The target is the ATP-binding region ATPase domain protein from Desulfocurvibacter africanus, or possibly one domain of it.

Target sequence: MEEYFLRTMAAPHQARKLSKTAVFLLRQYLLDEELLHDIDLALCEACFNVVMHAYPDGRLGDVEITVRLEPEGFVELRVADWGRGLDWERVRFENPGASAESGRGLFILRKLADALEYGSAEGKNQVVIRKNIGSSAWKNSA

Starting binder sequence: MYRIRIRITSKEVDGDTIKEYIQEIQFIVSDDDEEKINKFISQLKEEYVVSENDSIEIEMEEID

This is the structural model for those sequences.
């Protein structure tokens, strides 16, 4: 099992570079470009939610992507912040006019993930997805 | 075992100002995985995640 921690300031360009680094790392283990594209989109949306919502009023803070992978088994992706916790129901209510877009990030993650969890504990907020990946989709890099 | 910390310092233009940002990557390796670290860094440079104005610092810390 391999585990990587990627962290930067929660700013638009920096968060995008972080998500691209995570996808680049996954590309070293995975053959499936369509899956990598879906992961790229999902991580981008999750990181964007942190940038836009975790640190209000000009507050500075970080975003972290954790990549865990078991070759020929699964990938687990975590996107974390240390800002205010998101009340998913409040977020929906605060954007009543944003049709499907208000839930776009979570929808994309849900479509990708075999398991999805999100919540807050001890000042850390995170969304966690796991994707089971058949052995044939893994690079033989050992 | 060693904890590897890679710090990438980048510069962004903000109007007339240049701001510096830090991206940090951490993972754990055994003593024999120096090749993995060098390959990871080389590929980061090839994929343009690291620009020519960025600097990269690598730290190793024994954790056993």
């Amino acid at each position: 099992m391999e585990e990587y921690f990627l962290r930067t300031m929660a700013a638009p360009h920096q968060a995008r570079k972080l998500s691209k680094t995570a996808v680049f790392l996954l590309r070293q283990y995975l053959l499936d470009e369509e899956l990598l594209h879906d992961i790229d989109l999902a991580l981008c949306e999750a990181c964007f939610n942190v940038v836009m919502h975790a640190y209000p009023d000009g507050r500075l803070g970080d975003v972290e992507i954790t990549v865990r992978l078991e070759p020929e088994g699964f990938v687990e992706l975590r996107v974390a912040d240390w800002g205010r916790g998101l009340d998913w129901e409040r977020v929906r209510f605060e954007n009543p006019g944003a049709s499907a877009e208000s839930g776009r990030g979570l929808f994309i993650l849900r479509k990708l993930a075999d398991a999805l969890e999100y919540g807050s504990a001890e000042g850390k907020n995170q969304v966690v997805i796991r994707k089971n990946i058949g052995s044939s989709a893994w690079k033989n890099s050992a | 075992m060693y904890r590897i910390r890679i710090r990438i310092t980048s510069k962004e233009v903000d109007g007339d100002t240049i701001k510096e940002y830090i991206q940090e990557i951490q993972f754990i390796v055994s003593d024999d995985d120096e090749e993995k670290i060098n390959k990871f860094i080389s590929q980061l440079k090839e994929e343009y995640v690291v620009s020519e104005n960025d600097s990269i610092e690598i730290e190793m810390e024994e954790i056993d």

All structures and outcomes here were computed from predictions of the binding interface, not measured.

## Mutant 1: S10Y/Y21V/V49Y

In the starting binder, the first template, Ser10 hydrogen-bonded to target Gln14, Tyr21 lay against target Met9 and Gln14, and loop residue Val49 grazed target Lys17 and Thr21. The mutant ranked worse. Tyr10 lost the hydrogen bond, Val21 no longer reached Met9, and Tyr49 found no lasting partner. Binder Gln23 also lost its hydrogen bonds, though Tyr48 gained one to target Thr21. The losses probably outweighed the gain, but no single edit could be blamed.

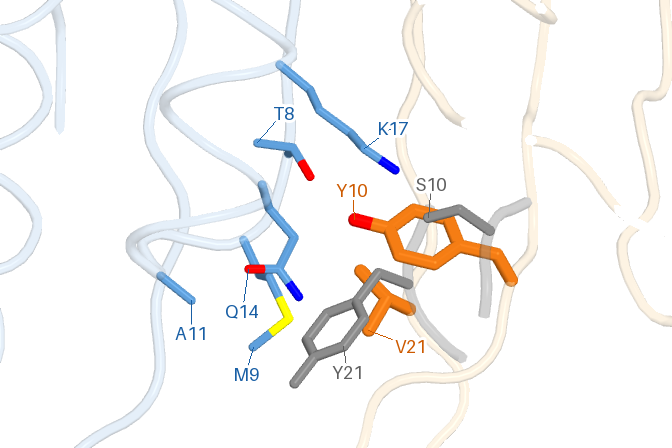
Y21V and S10Y near target Met9, Gln14 and Lys17, with old side chains in gray, new ones in orange and target residues in blue. Each close-up shows one of several predicted models, with close polar atoms joined by dashes; the text follows the consensus of the predictions, so the two can differ.

## Mutant 2: S10T/Q43K/V49I

These edits replaced Ser10 and Val49 again, along with Gln43, a helix residue resting on target Phe24. Together they were predicted to be neutral, and the template stayed. Lys43 still met Phe24, plausibly through the hydrocarbon stretch that lysine and glutamine share. Neither Thr10 nor Ile49 held a contact, while binder Tyr48 gained a hydrogen bond to target Thr21.

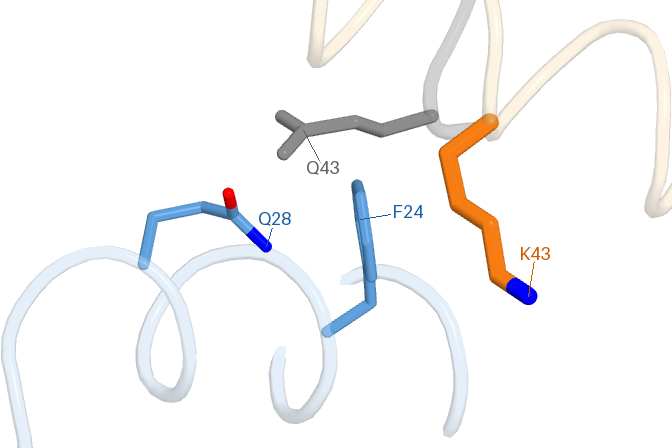
Q43K beside target Phe24 and Gln28.

## Mutant 3: Q23L

Gln23, on the binder's second strand, leaned on target Leu18 and hydrogen-bonded to its backbone and to target Thr21. Leucine was predicted to stabilize the complex, and this mutant became the template. Leu23 nestled against target Thr8, Lys17 and Leu18, and binder Tyr21 picked up target Ala11. Nonpolar packing apparently suited this spot better than an amide, which must shed water to make its hydrogen bonds.

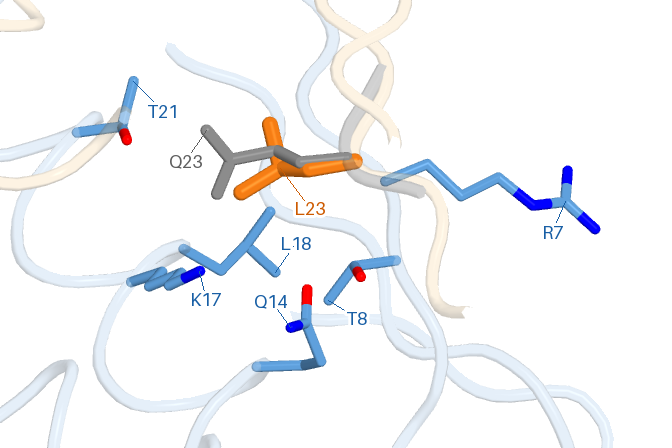
Q23L among target Thr8, Lys17, Leu18 and Thr21.

## Mutant 4: E24T

Binder Glu24 paired backbone to backbone with target Arg7. With threonine, predicted affinity was essentially unchanged, and the edit was not kept. The pairing survived, as expected for a bond that uses no side-chain atoms.

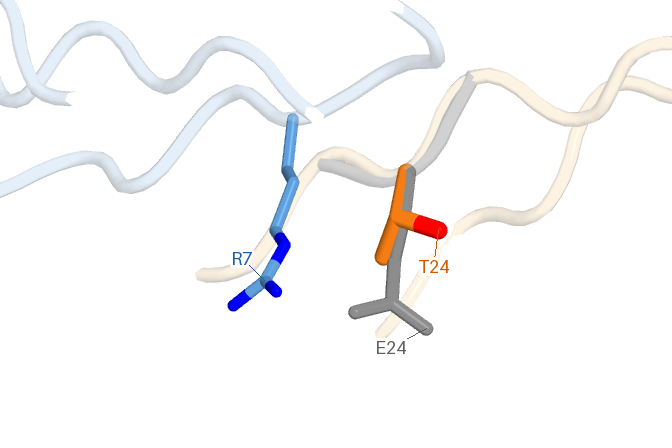
E24T opposite target Arg7.

## Mutant 5: S51E

Ser51 sat in a binder loop without a lasting target contact. The glutamate mutant scored above the template and replaced it. Glu51 reached target Lys17, and binder Tyr21 gained contact with target Leu60. A longer, negatively charged side chain beside a lysine was the likely advantage.

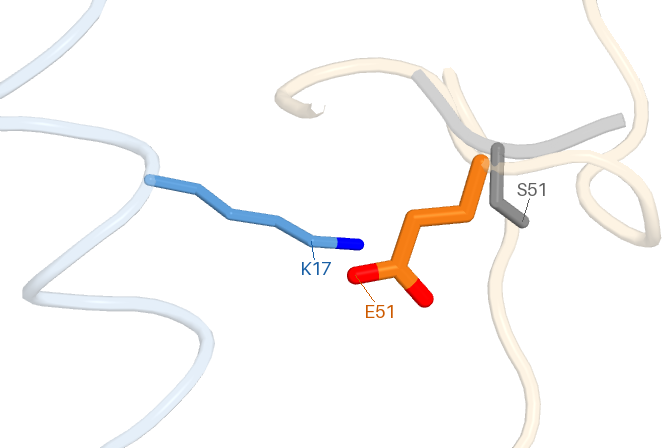
S51E beside target Lys17.

## Mutant 6: E12P/E24I/L44G

In the template, Glu12 touched target His13, Glu24 paired with target Arg7, and helix residue Leu44 pressed on target Phe24. The combination was predicted to be deleterious. Ile24 preserved the pairing, but Pro12 lost His13 and Gly44 hardly reached Phe24, although binder Val49 gained packing there. Lost side-chain contact may have been responsible, as may the tendency of proline to disrupt strands and of glycine to loosen helices.

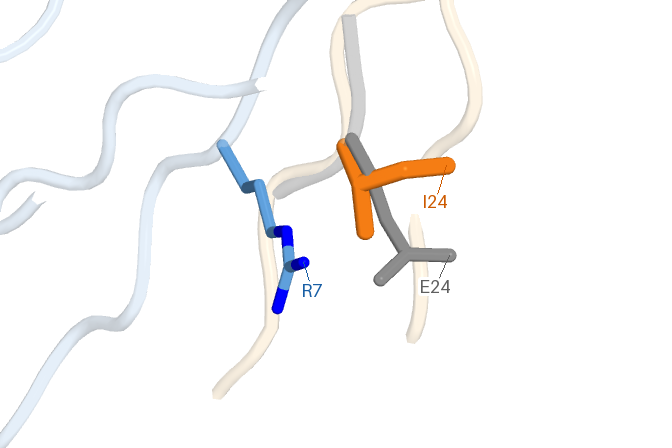
E24I opposite target Arg7.

## Mutant 7: F27Y/Q43R/Y48F

Binder Phe27 lay against target Tyr4, Gln43 rested on target Phe24, and Tyr48 brushed target Lys17 and Lys20. The mutant ranked level with the template and was set aside. Tyr27 kept the aromatic contact, Arg43 stayed on Phe24 and added a hydrogen bond to target Gln28, and Phe48 remained peripheral. Losing the contact between binder Glu47 and Phe24 may have offset the new bond.

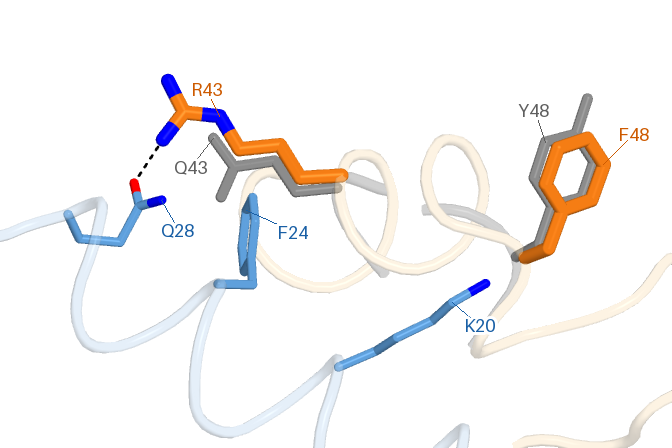
Q43R and Y48F near target Lys20, Phe24 and Gln28.

## Mutant 8: F27Q

This edit removed only the binder ring that met target Tyr4. Predicted affinity was lower. Gln27 still touched Tyr4 and formed hydrogen bonds to it and to target Glu2. These seemed a poor exchange for aromatic packing, perhaps because water competes for such bonds.

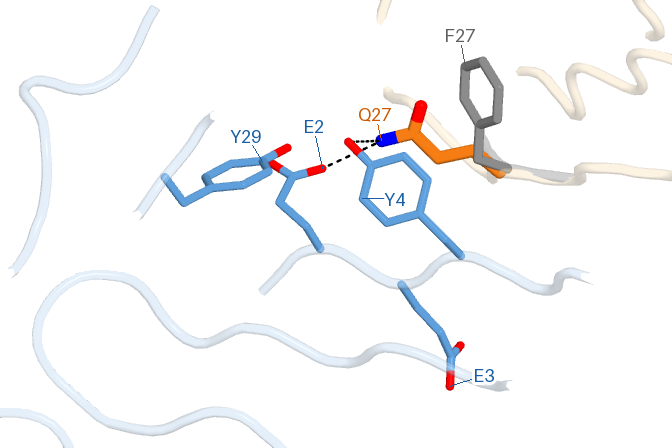
F27Q near target Glu2, Glu3 and Tyr4.

## Mutant 9: L23V

Binder Leu23 filled the space by target Thr8, Lys17 and Leu18. Valine was predicted to destabilize the complex. It only skimmed those residues, and binder Tyr21 lost target Ala11 and Leu60. Together with Q23L, this suggested that the position needed reach as well as nonpolar character.

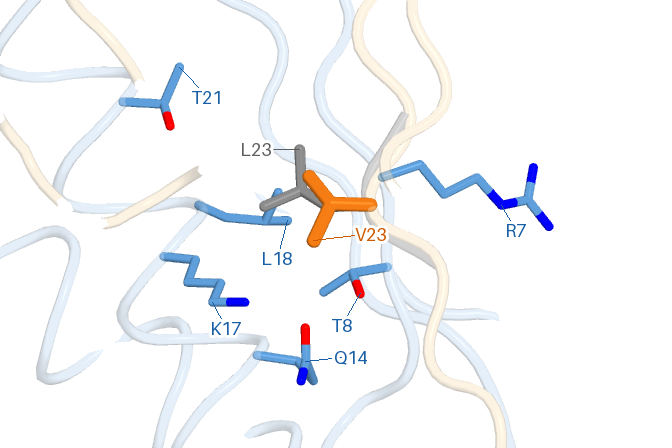
L23V among target Thr8, Lys17 and Leu18.

## Mutant 10: E24T

Threonine again replaced Glu24, the backbone partner of target Arg7, now with Glu51 present. The edit was predicted to be neutral and was left out. The main-chain bond held, again suggesting that the glutamate side chain contributed little.

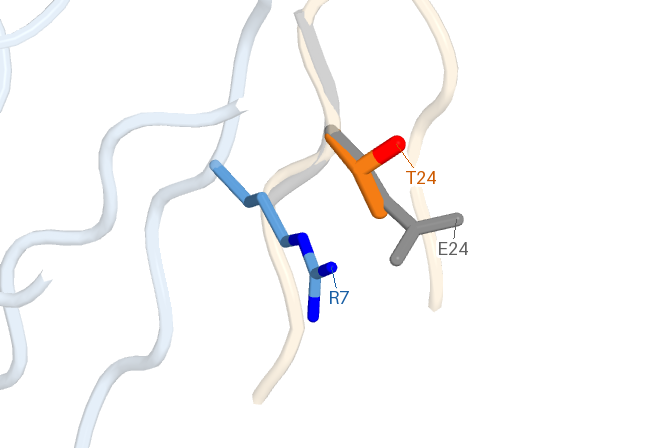
E24T beside target Arg7.

## Mutant 11: E24Q/I25E/F27V

All these edits fell on the second strand, where Glu24 paired with target Arg7, Ile25 sat against target Leu6 and Thr21, and Phe27 met target Tyr4. The mutant scored far below the template. It could not be placed reliably on the target, so its contacts were unknown. Putting a charge against Leu6 was a plausible cause, as was losing the ring at 27, but the effects could not be separated.

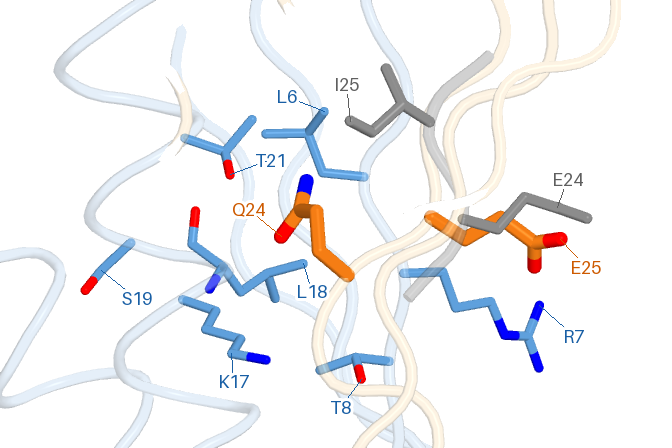
E24Q and I25E, overlaid on the template's pose, near target Leu6, Arg7 and Thr21.

## Mutant 12: I22V

Binder Ile22 made a backbone hydrogen bond to target Thr8. Valine ranked about the same and was not adopted. The bond persisted, and the missing methyl group probably had no target surface to cover.

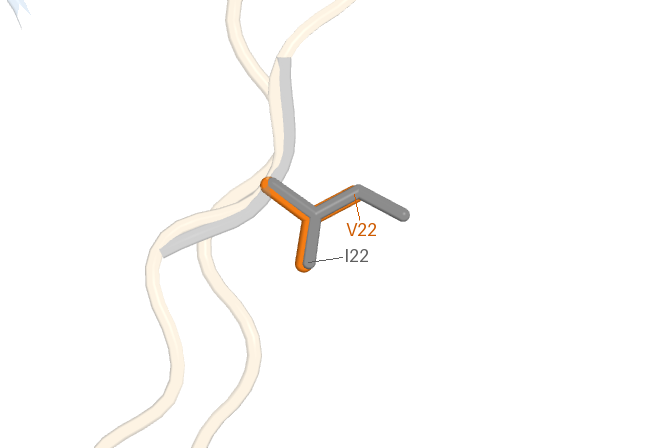
I22V, with no target residue near enough to draw.

## Mutant 13: I22L/F27I/F40H

Besides Ile22, bonded to target Thr8, and Phe27, against target Tyr4, this mutant changed Phe40, which covered target Phe24 and Leu25 from the binder's helix. Predicted affinity was much lower. Leu22 and Ile27 kept their partners, but His40 lost Phe24 and only grazed Tyr4 and Leu25, while binder Leu23 lost target Leu18. A smaller, more polar ring on this hydrophobic patch was the leading suspect, though F40H was never tested alone.

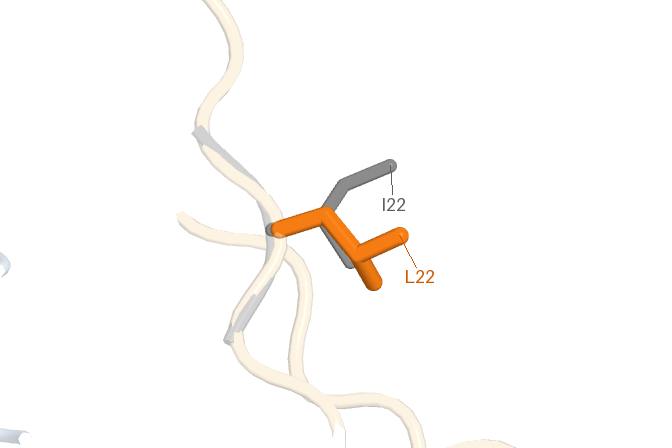
I22L, with no target residue within drawing range.

## Mutant 14: Q26E

Binder Gln26 paired through its backbone with target Phe5. Glutamate was predicted to leave stability about the same, so the template stood. The pairing remained, and binder Glu24 formed a salt bridge with target Arg7, which apparently added little.

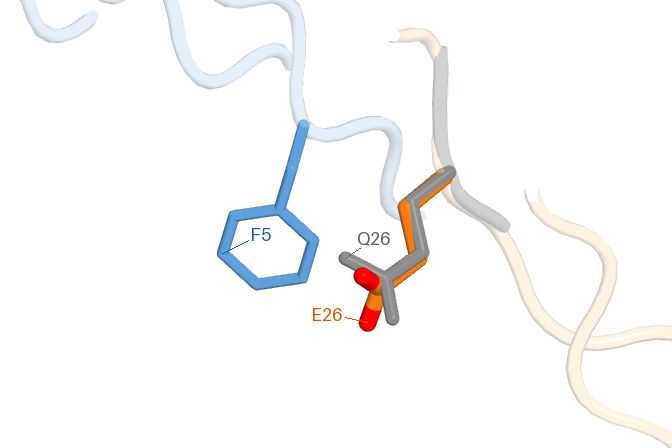
Q26E opposite target Phe5.

## Mutant 15: Q43K/E47A/V49I

Binder Gln43 and Glu47 both touched target Phe24, Glu47 also had a backbone hydrogen bond to target Lys20, and Val49 lightly brushed target Lys17, Lys20 and Thr21. The set was predicted to be beneficial and became the template. Lys43 and Ala47 stayed on Phe24, while Ile49 settled onto Lys20, Thr21 and Phe24. Better nonpolar coverage probably outweighed the lost hydrogen bond. Q43K and V49I had also appeared in neutral mutant 2, so E47A may have made room for Ile49, but the other differences between those mutants left this uncertain.

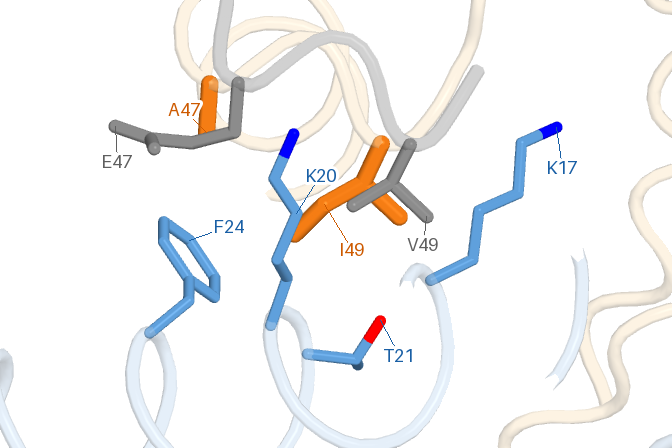
V49I and E47A near target Lys20, Thr21 and Phe24.

## Mutant 16: Y48F

Tyr48, in the binder loop, only just reached target Lys20. Phenylalanine scored on a par with the template and was not retained. It made no lasting target contact, suggesting that the hydroxyl had been dispensable.

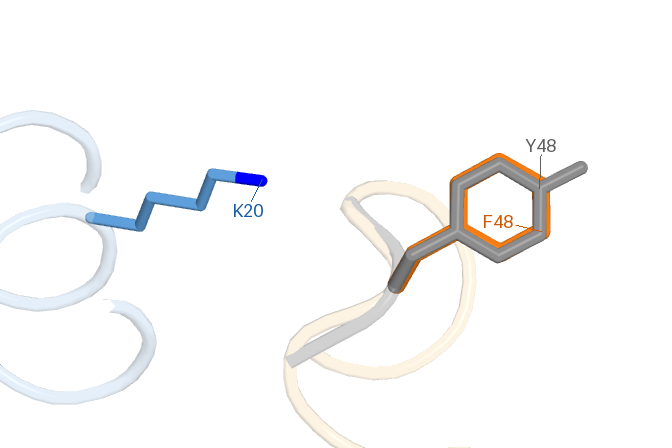
Y48F near target Lys20.

## Mutant 17: F27Q

Glutamine replaced the ring against target Tyr4 once more, on the updated template. The mutant ranked worse. Gln27 again hydrogen-bonded to target Glu2 and Tyr4, and binder Glu51 lost its packing on target Lys17. The repeat strengthened the inference that this site preferred an aromatic ring.

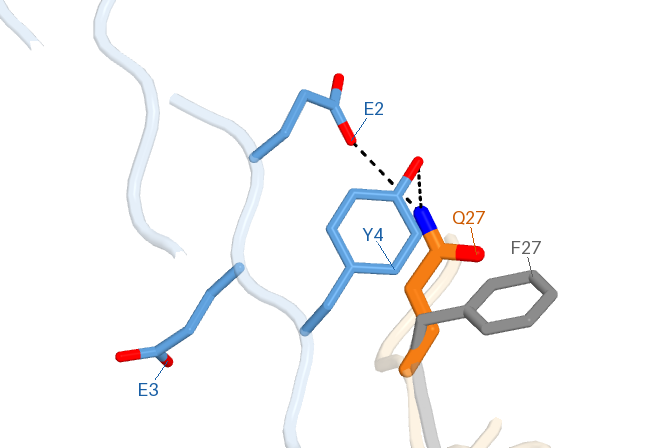
F27Q beside target Glu2, Glu3 and Tyr4.

## What the target wants

The best design was mutant 15, carrying Q23L/Q43K/E47A/V49I/S51E. It ranked far better than the start, with a confidently predicted interface.

Final binder sequence: MYRIRIRITSKEVDGDTIKEYILEIQFIVSDDDEEKINKFISKLKEAYIVEENDSIEIEMEEID

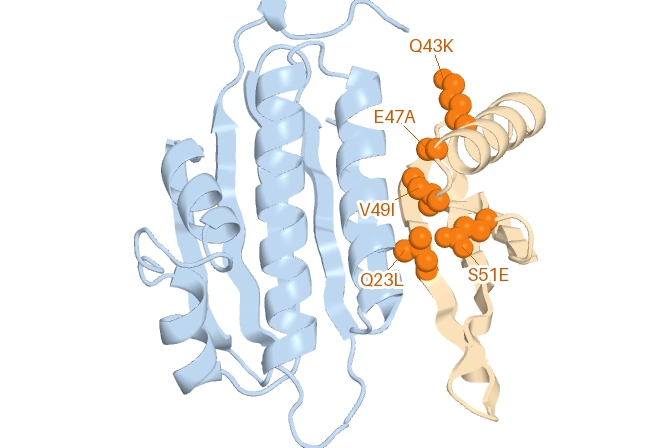
The final complex, with the target in pale blue, the binder in pale orange and side chains changed from the start as orange spheres.

The predictions favored a binder strand paired with target Phe5, Arg7 and Thr8 through the backbone of positions 26, 24 and 22, where modest side-chain changes were tolerated. The intervening positions supplied packing: Tyr21 on target Met9, Ala11 and Gln14, Ile25 on target Leu6 and Thr21, and an aromatic ring at 27 on target Tyr4. Leucine at 23 ranked above glutamine and valine, although it was not among the steady contacts in the final model.

On the target's helix, the predictions favored nonpolar cover for Phe24, provided by binder Phe40, Leu44, Ala47, Ile49 and the stem of Lys43. They also favored acidic partners for target Lys17, which formed salt bridges with binder Glu51 and Asp54 in the final model.

They disfavored shortening Leu23 or trading the ring at 27 for an amide. A charge at 25, histidine at 40, glycine at 44, proline at 12 and valine at 21 also looked risky, though each was tested only alongside other edits.